The target is an Hpt domain-containing protein from an unclassified Clostridium.

Target sequence: MNFDDGLEKLGINKGEIISRFANNTNLVEKFIKAFLKDNTYYELKEAVDNLDYKEIEIKAHTLKGISLNLSFHTLFLLCTELVNDIRAHKYNKIKELFLDIKNEYERICKIISSIN

Starting binder sequence: QLSEESKEELKAAIEELFEEGPDFEAVKDLYFNPDNPEAEEKRKEFRDEVVDLLEEYGYEEAERIVGAAFSLIATGFGASDPEEAEEVLLEFVQ

Co-folded model of the target and the binder:
Amino acid sequence: MNFDDGLEKLGINKGEIISRFANNTNLVEKFIKAFLKDNTYYELKEAVDNLDYKEIEIKAHTLKGISLNLSFHTLFLLCTELVNDIRAHKYNKIKELFLDIKNEYERICKIISSIN
Amino acid sequence: QLSEESKEELKAAIEELFEEGPDFEAVKDLYFNPDNPEAEEKRKEFRDEVVDLLEEYGYEEAERIVGAAFSLIATGFGASDPEEAEEVLLEFVQ
């Protein structure tokens, strides 16, 4: 599919993300596609697997920042909730939140991989 | 908007800041050591130097342009080393 169709499937407002990249449309596409190469999700997965709460907070906060930059709104909200829960010492929902993060991450990556 | 000559001069000045500027090694360490308590301050000092440079060349939205670039660089996203960080910034001043 073309890039504009990809943005629509991702639920991204085109004008909003272009403005965030200082009106540089080519950079928007470059960094959306670069998300497939970013390892933050896998580092978060490892931290969750080990129940390393400090590392979970660090990697979830990083993925939150990336999601905000790329307008991945649902992933941003899920990472925000995970960071907030860790900071509040609320660990009972970590696996459930991470499953939601995983599903959203995989959905995003599948859409990006379909962009020509 | 800058003339093409002024853009070339700005790009060269930015490249010099990343390669041989007084803060180059500090910026390099700061991007790869998020636990360094001095990292935020030194990164901000270098960021402000880039903003000052863009303002000198007449960019009205220098803070916004540099802020967008450095937001990507600070997360390590798309810019995993100092050379990629420089490239990201140069793309924003095109």

All structures and outcomes here were predicted by computation, and none was checked by experiment.

The first variant paired R64Y with T75Q in the binder's fourth helix. Arg64 had hydrogen-bonded to target Ser19, while Thr75 grazed target Thr62, Ile66 and Asn69. Our calculations indicated that the pair disfavored complex formation, so the starting design remained the baseline. No reliable pose emerged, and either larger side chain could have been responsible.

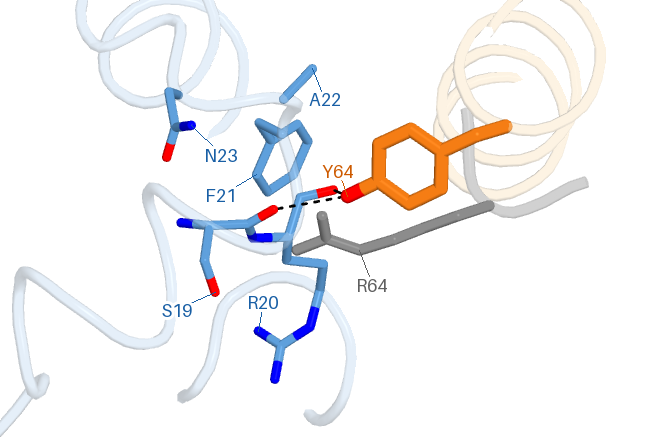
R64Y near target Ser19 to Asn23, with the old side chain gray, the new one orange and target residues blue. These views use one predicted model apiece and draw its polar contacts as dashes; the text goes by what most predictions agree on, which may be fewer bonds.

S71D replaced a serine in the same helix that hydrogen-bonded to target Asn69. Predicted affinity was roughly conserved, and the baseline stood. Asp71 only brushed Asn69, suggesting that the serine's bond contributed little.

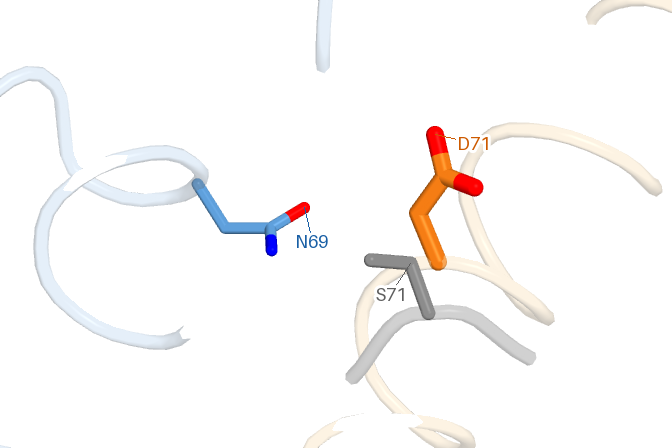
S71D beside target Asn69.

Next came G78W, E91D and F92E. The binder's loop residue Gly78 had no steady contact; in its fifth helix, Glu91 skimmed target Leu27 and Phe92 packed against target Phe21 and Leu27. Predicted binding deteriorated sharply, and the mutations were dropped. The complex could not be placed confidently. A charge against that hydrophobic patch was a plausible cause, though not an isolated one.

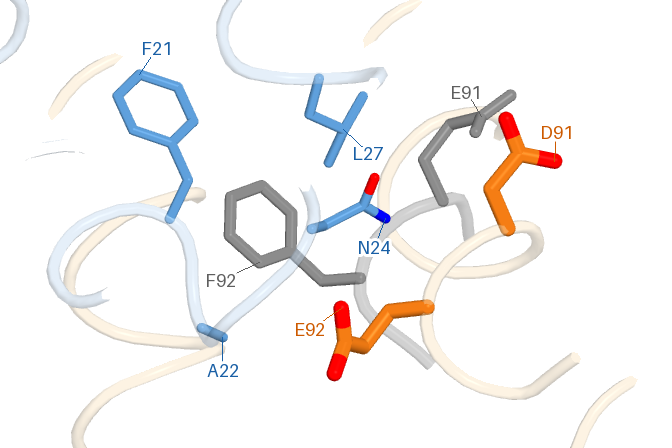
F92E and E91D, overlaid on the earlier pose, near target Phe21, Ala22, Asn24 and Leu27.

F92A alone removed the binder's ring from target Phe21 and Leu27. This loosened the modelled grip and was not kept. No dependable pose remained, probably because a methyl group could not cover the surface the ring had buried.

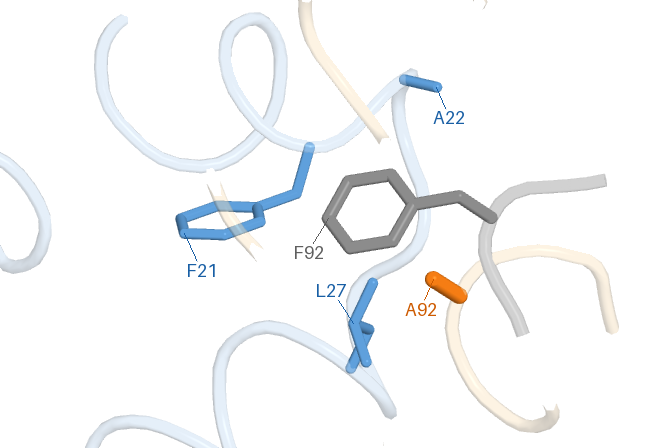
F92A near target Phe21, Ala22 and Leu27.

R64L, F77A and E91A were tried together. Binder Arg64 had bonded to target Ser19 and binder Glu91 had grazed target Leu27, while the loop residue Phe77 nestled among target Phe31, Ala34, Phe35, Asp38, Ile66 and Leu70. By the model's reckoning, this variant bound more weakly than the baseline, which stayed. Its pose was uncertain. Emptying that largely hydrophobic pocket was the likeliest cost, but the effects could not be separated.

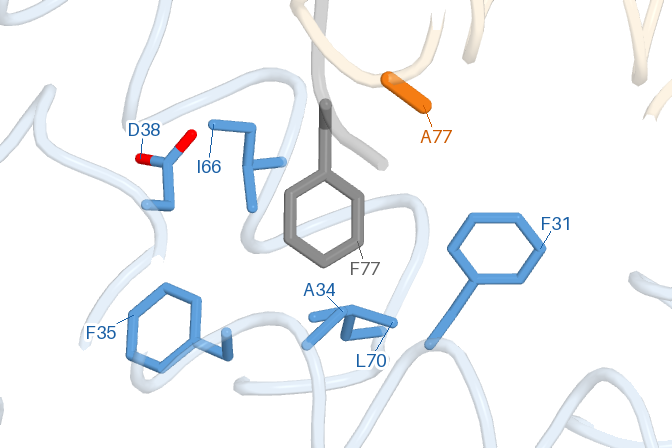
F77A, overlaid on the earlier pose, among target Phe31, Ala34, Phe35, Asp38, Ile66 and Leu70.

Y31D and L72F changed the binder's second and fourth helices. Tyr31 had lacked a steady partner, and Leu72 had rested on target Phe21, Phe31 and Asn69. Our calculations indicated that the pair favored complex formation, and it became the baseline. Phe72 kept the leucine's contacts and also reached target Leu70, while binder Asp31 and Phe32 both settled against target His61. Fuller hydrophobic packing and a newly engaged second helix may each have helped.

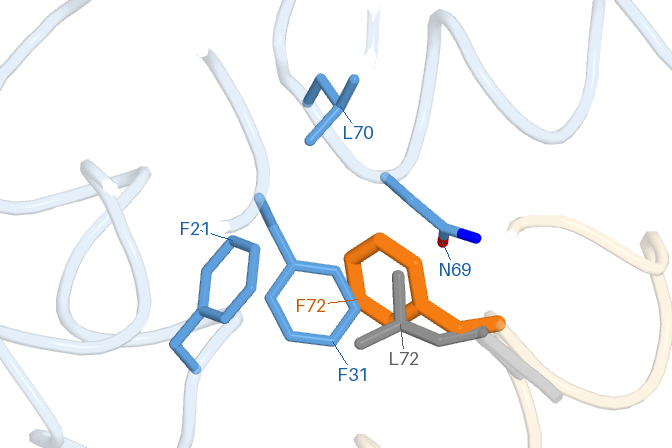
L72F among target Phe21, Phe31, Asn69 and Leu70.

F32I and F92H altered two binder rings: Phe32 had lain against target Glu57, Ile58 and His61, and Phe92 against target Phe21, Leu27 and Phe31. Predicted affinity was severely compromised, and neither was retained. No trustworthy pose was found. Isoleucine lacks a flat face and histidine is smaller and more polar, so either could have spoiled the packing.

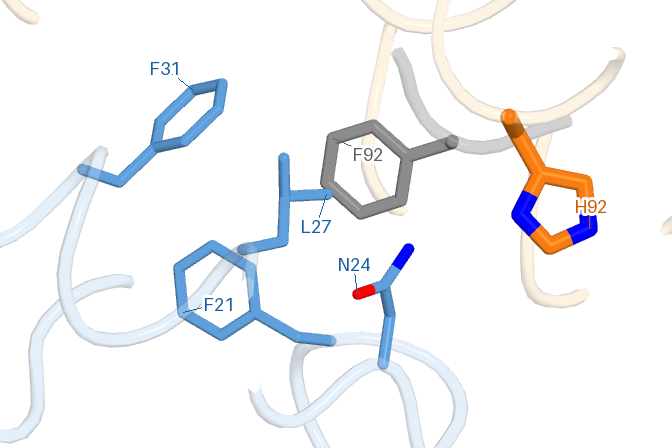
F92H, overlaid on the earlier pose, near target Phe21, Asn24, Leu27 and Phe31.

S71D returned with E9K and S80K. Binder Ser71 had been bonding to target Asn69 through its backbone, whereas Glu9 and Ser80 had no lasting contacts. Predicted binding deteriorated, leaving the baseline in place. Asp71 merely grazed Asn69, and neither lysine found a partner. Binder Arg64 lost a hydrogen bond to target Asn23 and binder Phe72 lost target Leu70, hinting at a shifted fit with no clear single cause.

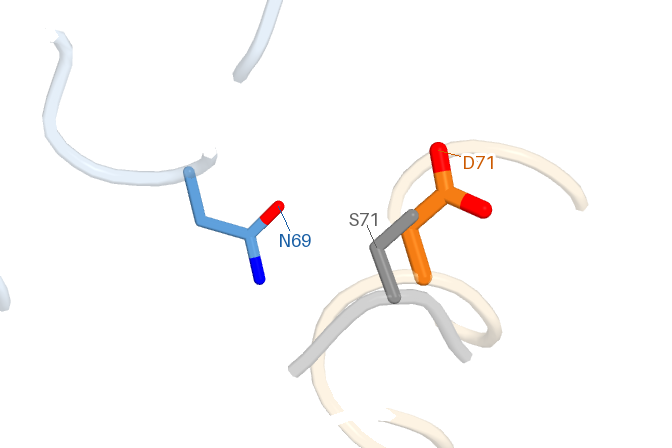
S71D next to target Asn69.

E61V changed a binder loop residue that only skimmed target Asn23. It loosened the modelled grip and was discarded. No confident placement resulted, which so faint a contact did not explain.

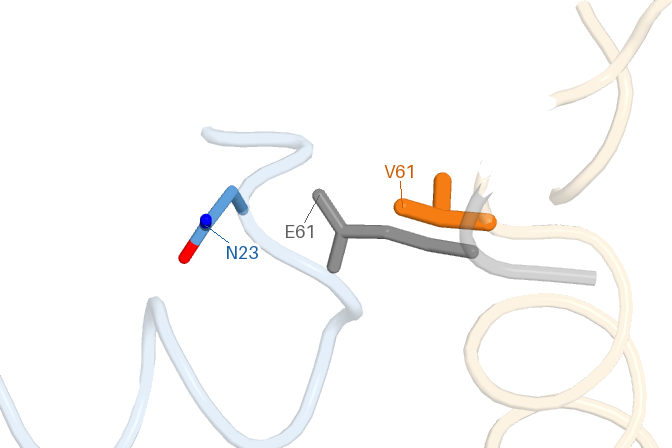
E61V near target Asn23.

E45A, R64A and G78P followed. Binder Glu45, in the third helix, and Gly78 had no steady contacts, but Arg64 had hydrogen-bonded to target Ser19 and Asn23 and leaned on target Ala22. By the model's reckoning, this variant was a stronger binder, and all three mutations entered the baseline. Ala45 made no steady contact and Ala64 just brushed Ala22, while Pro78 packed against target Phe31. Binder Ala68 gained target Phe21 and binder Thr75 gained target Ile66, although binder Glu91 lost its packing on target Lys30. Added hydrophobic contact, perhaps with a stiffer loop, seemed to outweigh the lost hydrogen bonds, but no mutation could be credited alone.

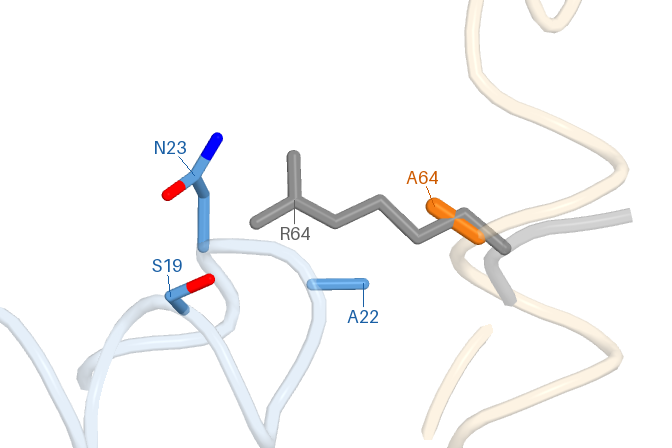
R64A near target Ser19, Ala22 and Asn23.

T75A trimmed a binder side chain lying on target Gly65 and Ile66. Our calculations indicated that it was about neutral toward complex formation, so Thr75 stayed. Alanine kept both contacts, and binder Ser71 bonded to target Asn69 through its side chain instead of its backbone. The threonine hydroxyl appeared dispensable.

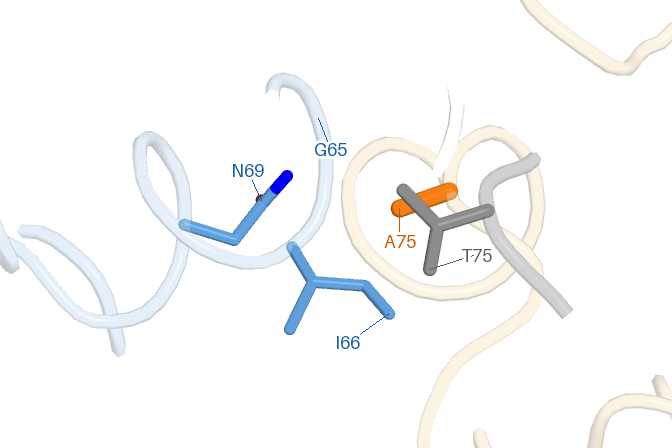
T75A near target Gly65, Ile66 and Asn69.

E61V was then combined with F72Y. Binder Glu61 had grazed target Ala22 and Asn23, and binder Phe72 had sat among target Phe21, Phe31, Asn69 and Leu70. Predicted affinity was badly compromised, and the baseline held. No reliable pose emerged. Burying a hydroxyl among nonpolar groups may have been costly, but E61V had already done harm alone on the previous baseline.

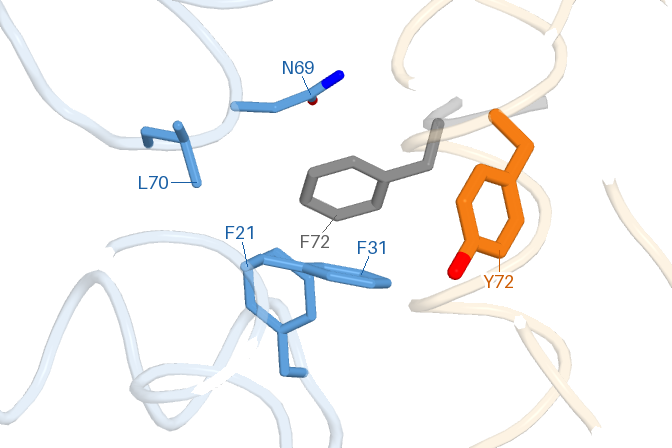
F72Y among target Phe21, Phe31, Asn69 and Leu70.

A68Q and E91L came next. Binder Ala68 had packed on target Phe21, while binder Glu91 touched target Leu27 and formed a salt bridge with target Lys30. Predicted binding deteriorated greatly, and both were dropped. Gln68 left Phe21, hydrogen-bonded to the backbone of target Ser19 and Ala22, and packed on target Arg20 and Ala22. Leu91 kept Leu27 but could not form the salt bridge. The new bonds apparently failed to repay the lost packing and charge pairing.

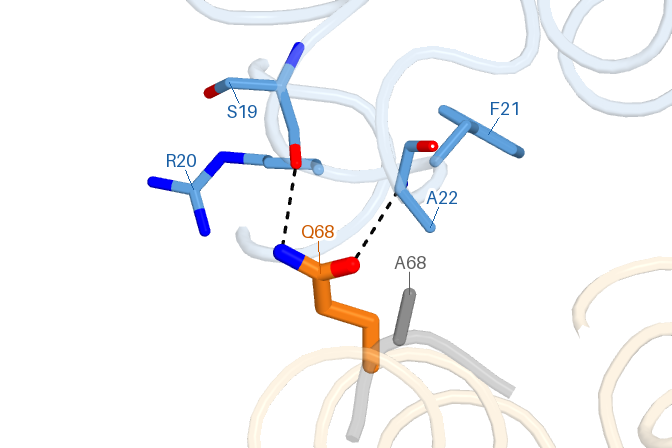
A68Q near target Ser19, Arg20, Phe21 and Ala22.

L30A shortened a residue in the binder's second helix that had no steady target contact. It improved the modelled grip and joined the baseline. Ala30 made no steady contact either, but nearby binder Phe32 gained packing on target Glu57 and a hydrogen bond from its backbone to target Arg87. The benefit was probably indirect, through a resettling of the helix.

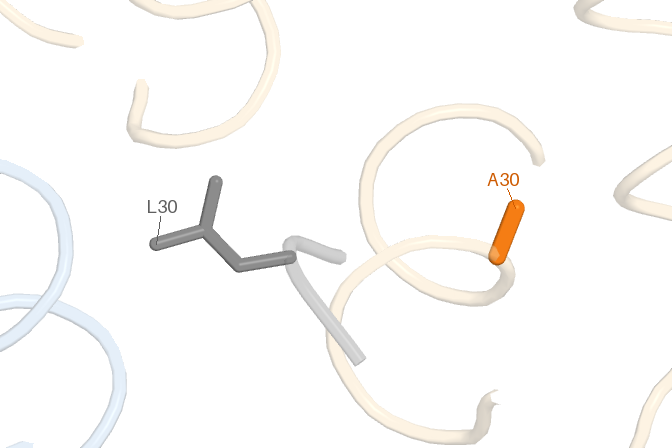
L30A, with the old binder overlaid on the new pose and no target residue close enough to draw.

F32Y added a hydroxyl to that binder ring, which lay on target Glu57, Ile58 and His61 while its backbone bonded to target Arg87. By the model's reckoning, the variant bound more weakly, so Phe32 stayed. Tyr32 kept the packing and hydrogen-bonded to Glu57, but the Arg87 bond disappeared. Accommodating the hydroxyl may have nudged the backbone away.

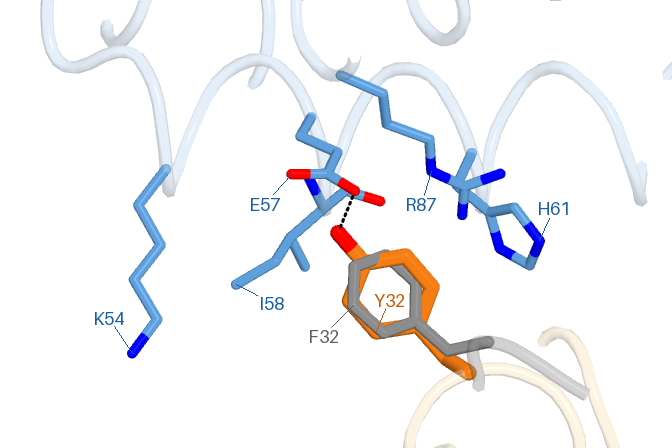
F32Y near target Lys54, Glu57, Ile58, His61 and Arg87.

F77Y made the same substitution in the binder loop, where Phe77 contacted target Phe31, Ala34, Phe35, Asp38, Ile66 and Leu70. Our calculations indicated that it disfavored complex formation, and it was not adopted. Tyr77 retained those contacts and hydrogen-bonded to the backbone of target Phe31 and Phe35, but binder Thr75 lost target Ile66. The pocket probably had little room for an extra polar group.

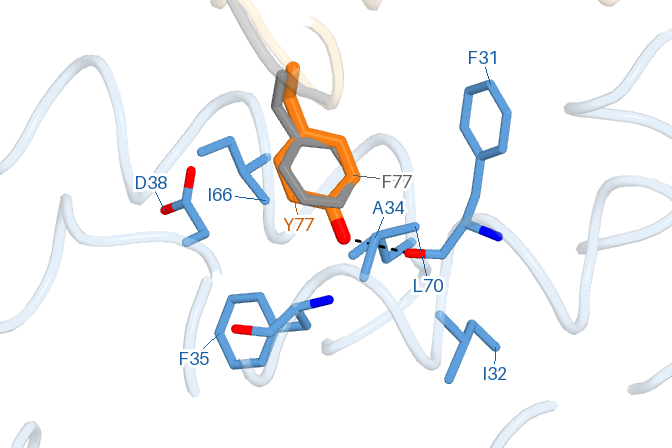
F77Y among target Phe31, Ile32, Ala34, Phe35, Asp38, Ile66 and Leu70.

The best design overall carried L30A, Y31D, E45A, R64A, L72F and G78P. It was predicted to bind far better than the start, with a confidently modelled interface.

Final binder sequence: QLSEESKEELKAAIEELFEEGPDFEAVKDADFNPDNPEAEEKRKAFRDEVVDLLEEYGYEEAEAIVGAAFSFIATGFPASDPEEAEEVLLEFVQ

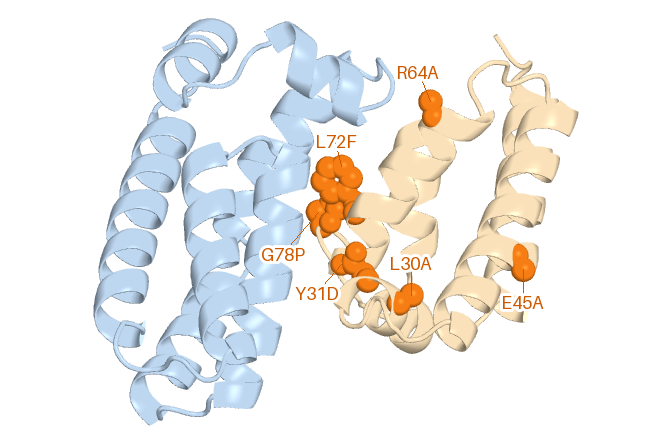
The whole final complex, with the target pale blue, the binder pale orange and side chains that differ from the start as orange spheres.

For this target, the predictions favor phenylalanines on its hydrophobic face: binder Phe77 in the pocket lined by target Phe31, Ala34, Phe35, Ile66 and Leu70, and binder Phe72 and Phe92 against target Phe21 and Phe31, with Phe92 also covering target Leu27. Binder Phe32 holds a second patch at target Glu57, Ile58 and His61, supported by backbone hydrogen bonds from binder positions 31 and 32 to target His61 and Arg87.

Around these anchors, the predictions favor alanine at binder position 30 and threonine or alanine at 75. With less certainty, since they were changed only in combinations, they also favor Ala68, Pro78 and a Glu91 paired with target Lys30. Binder Arg64 appears unnecessary. The changes to avoid are shrinking Phe92, putting valine at 61, and making the aromatic anchors more polar: tyrosine at 32 or 77 lowered predicted binding even while adding hydrogen bonds.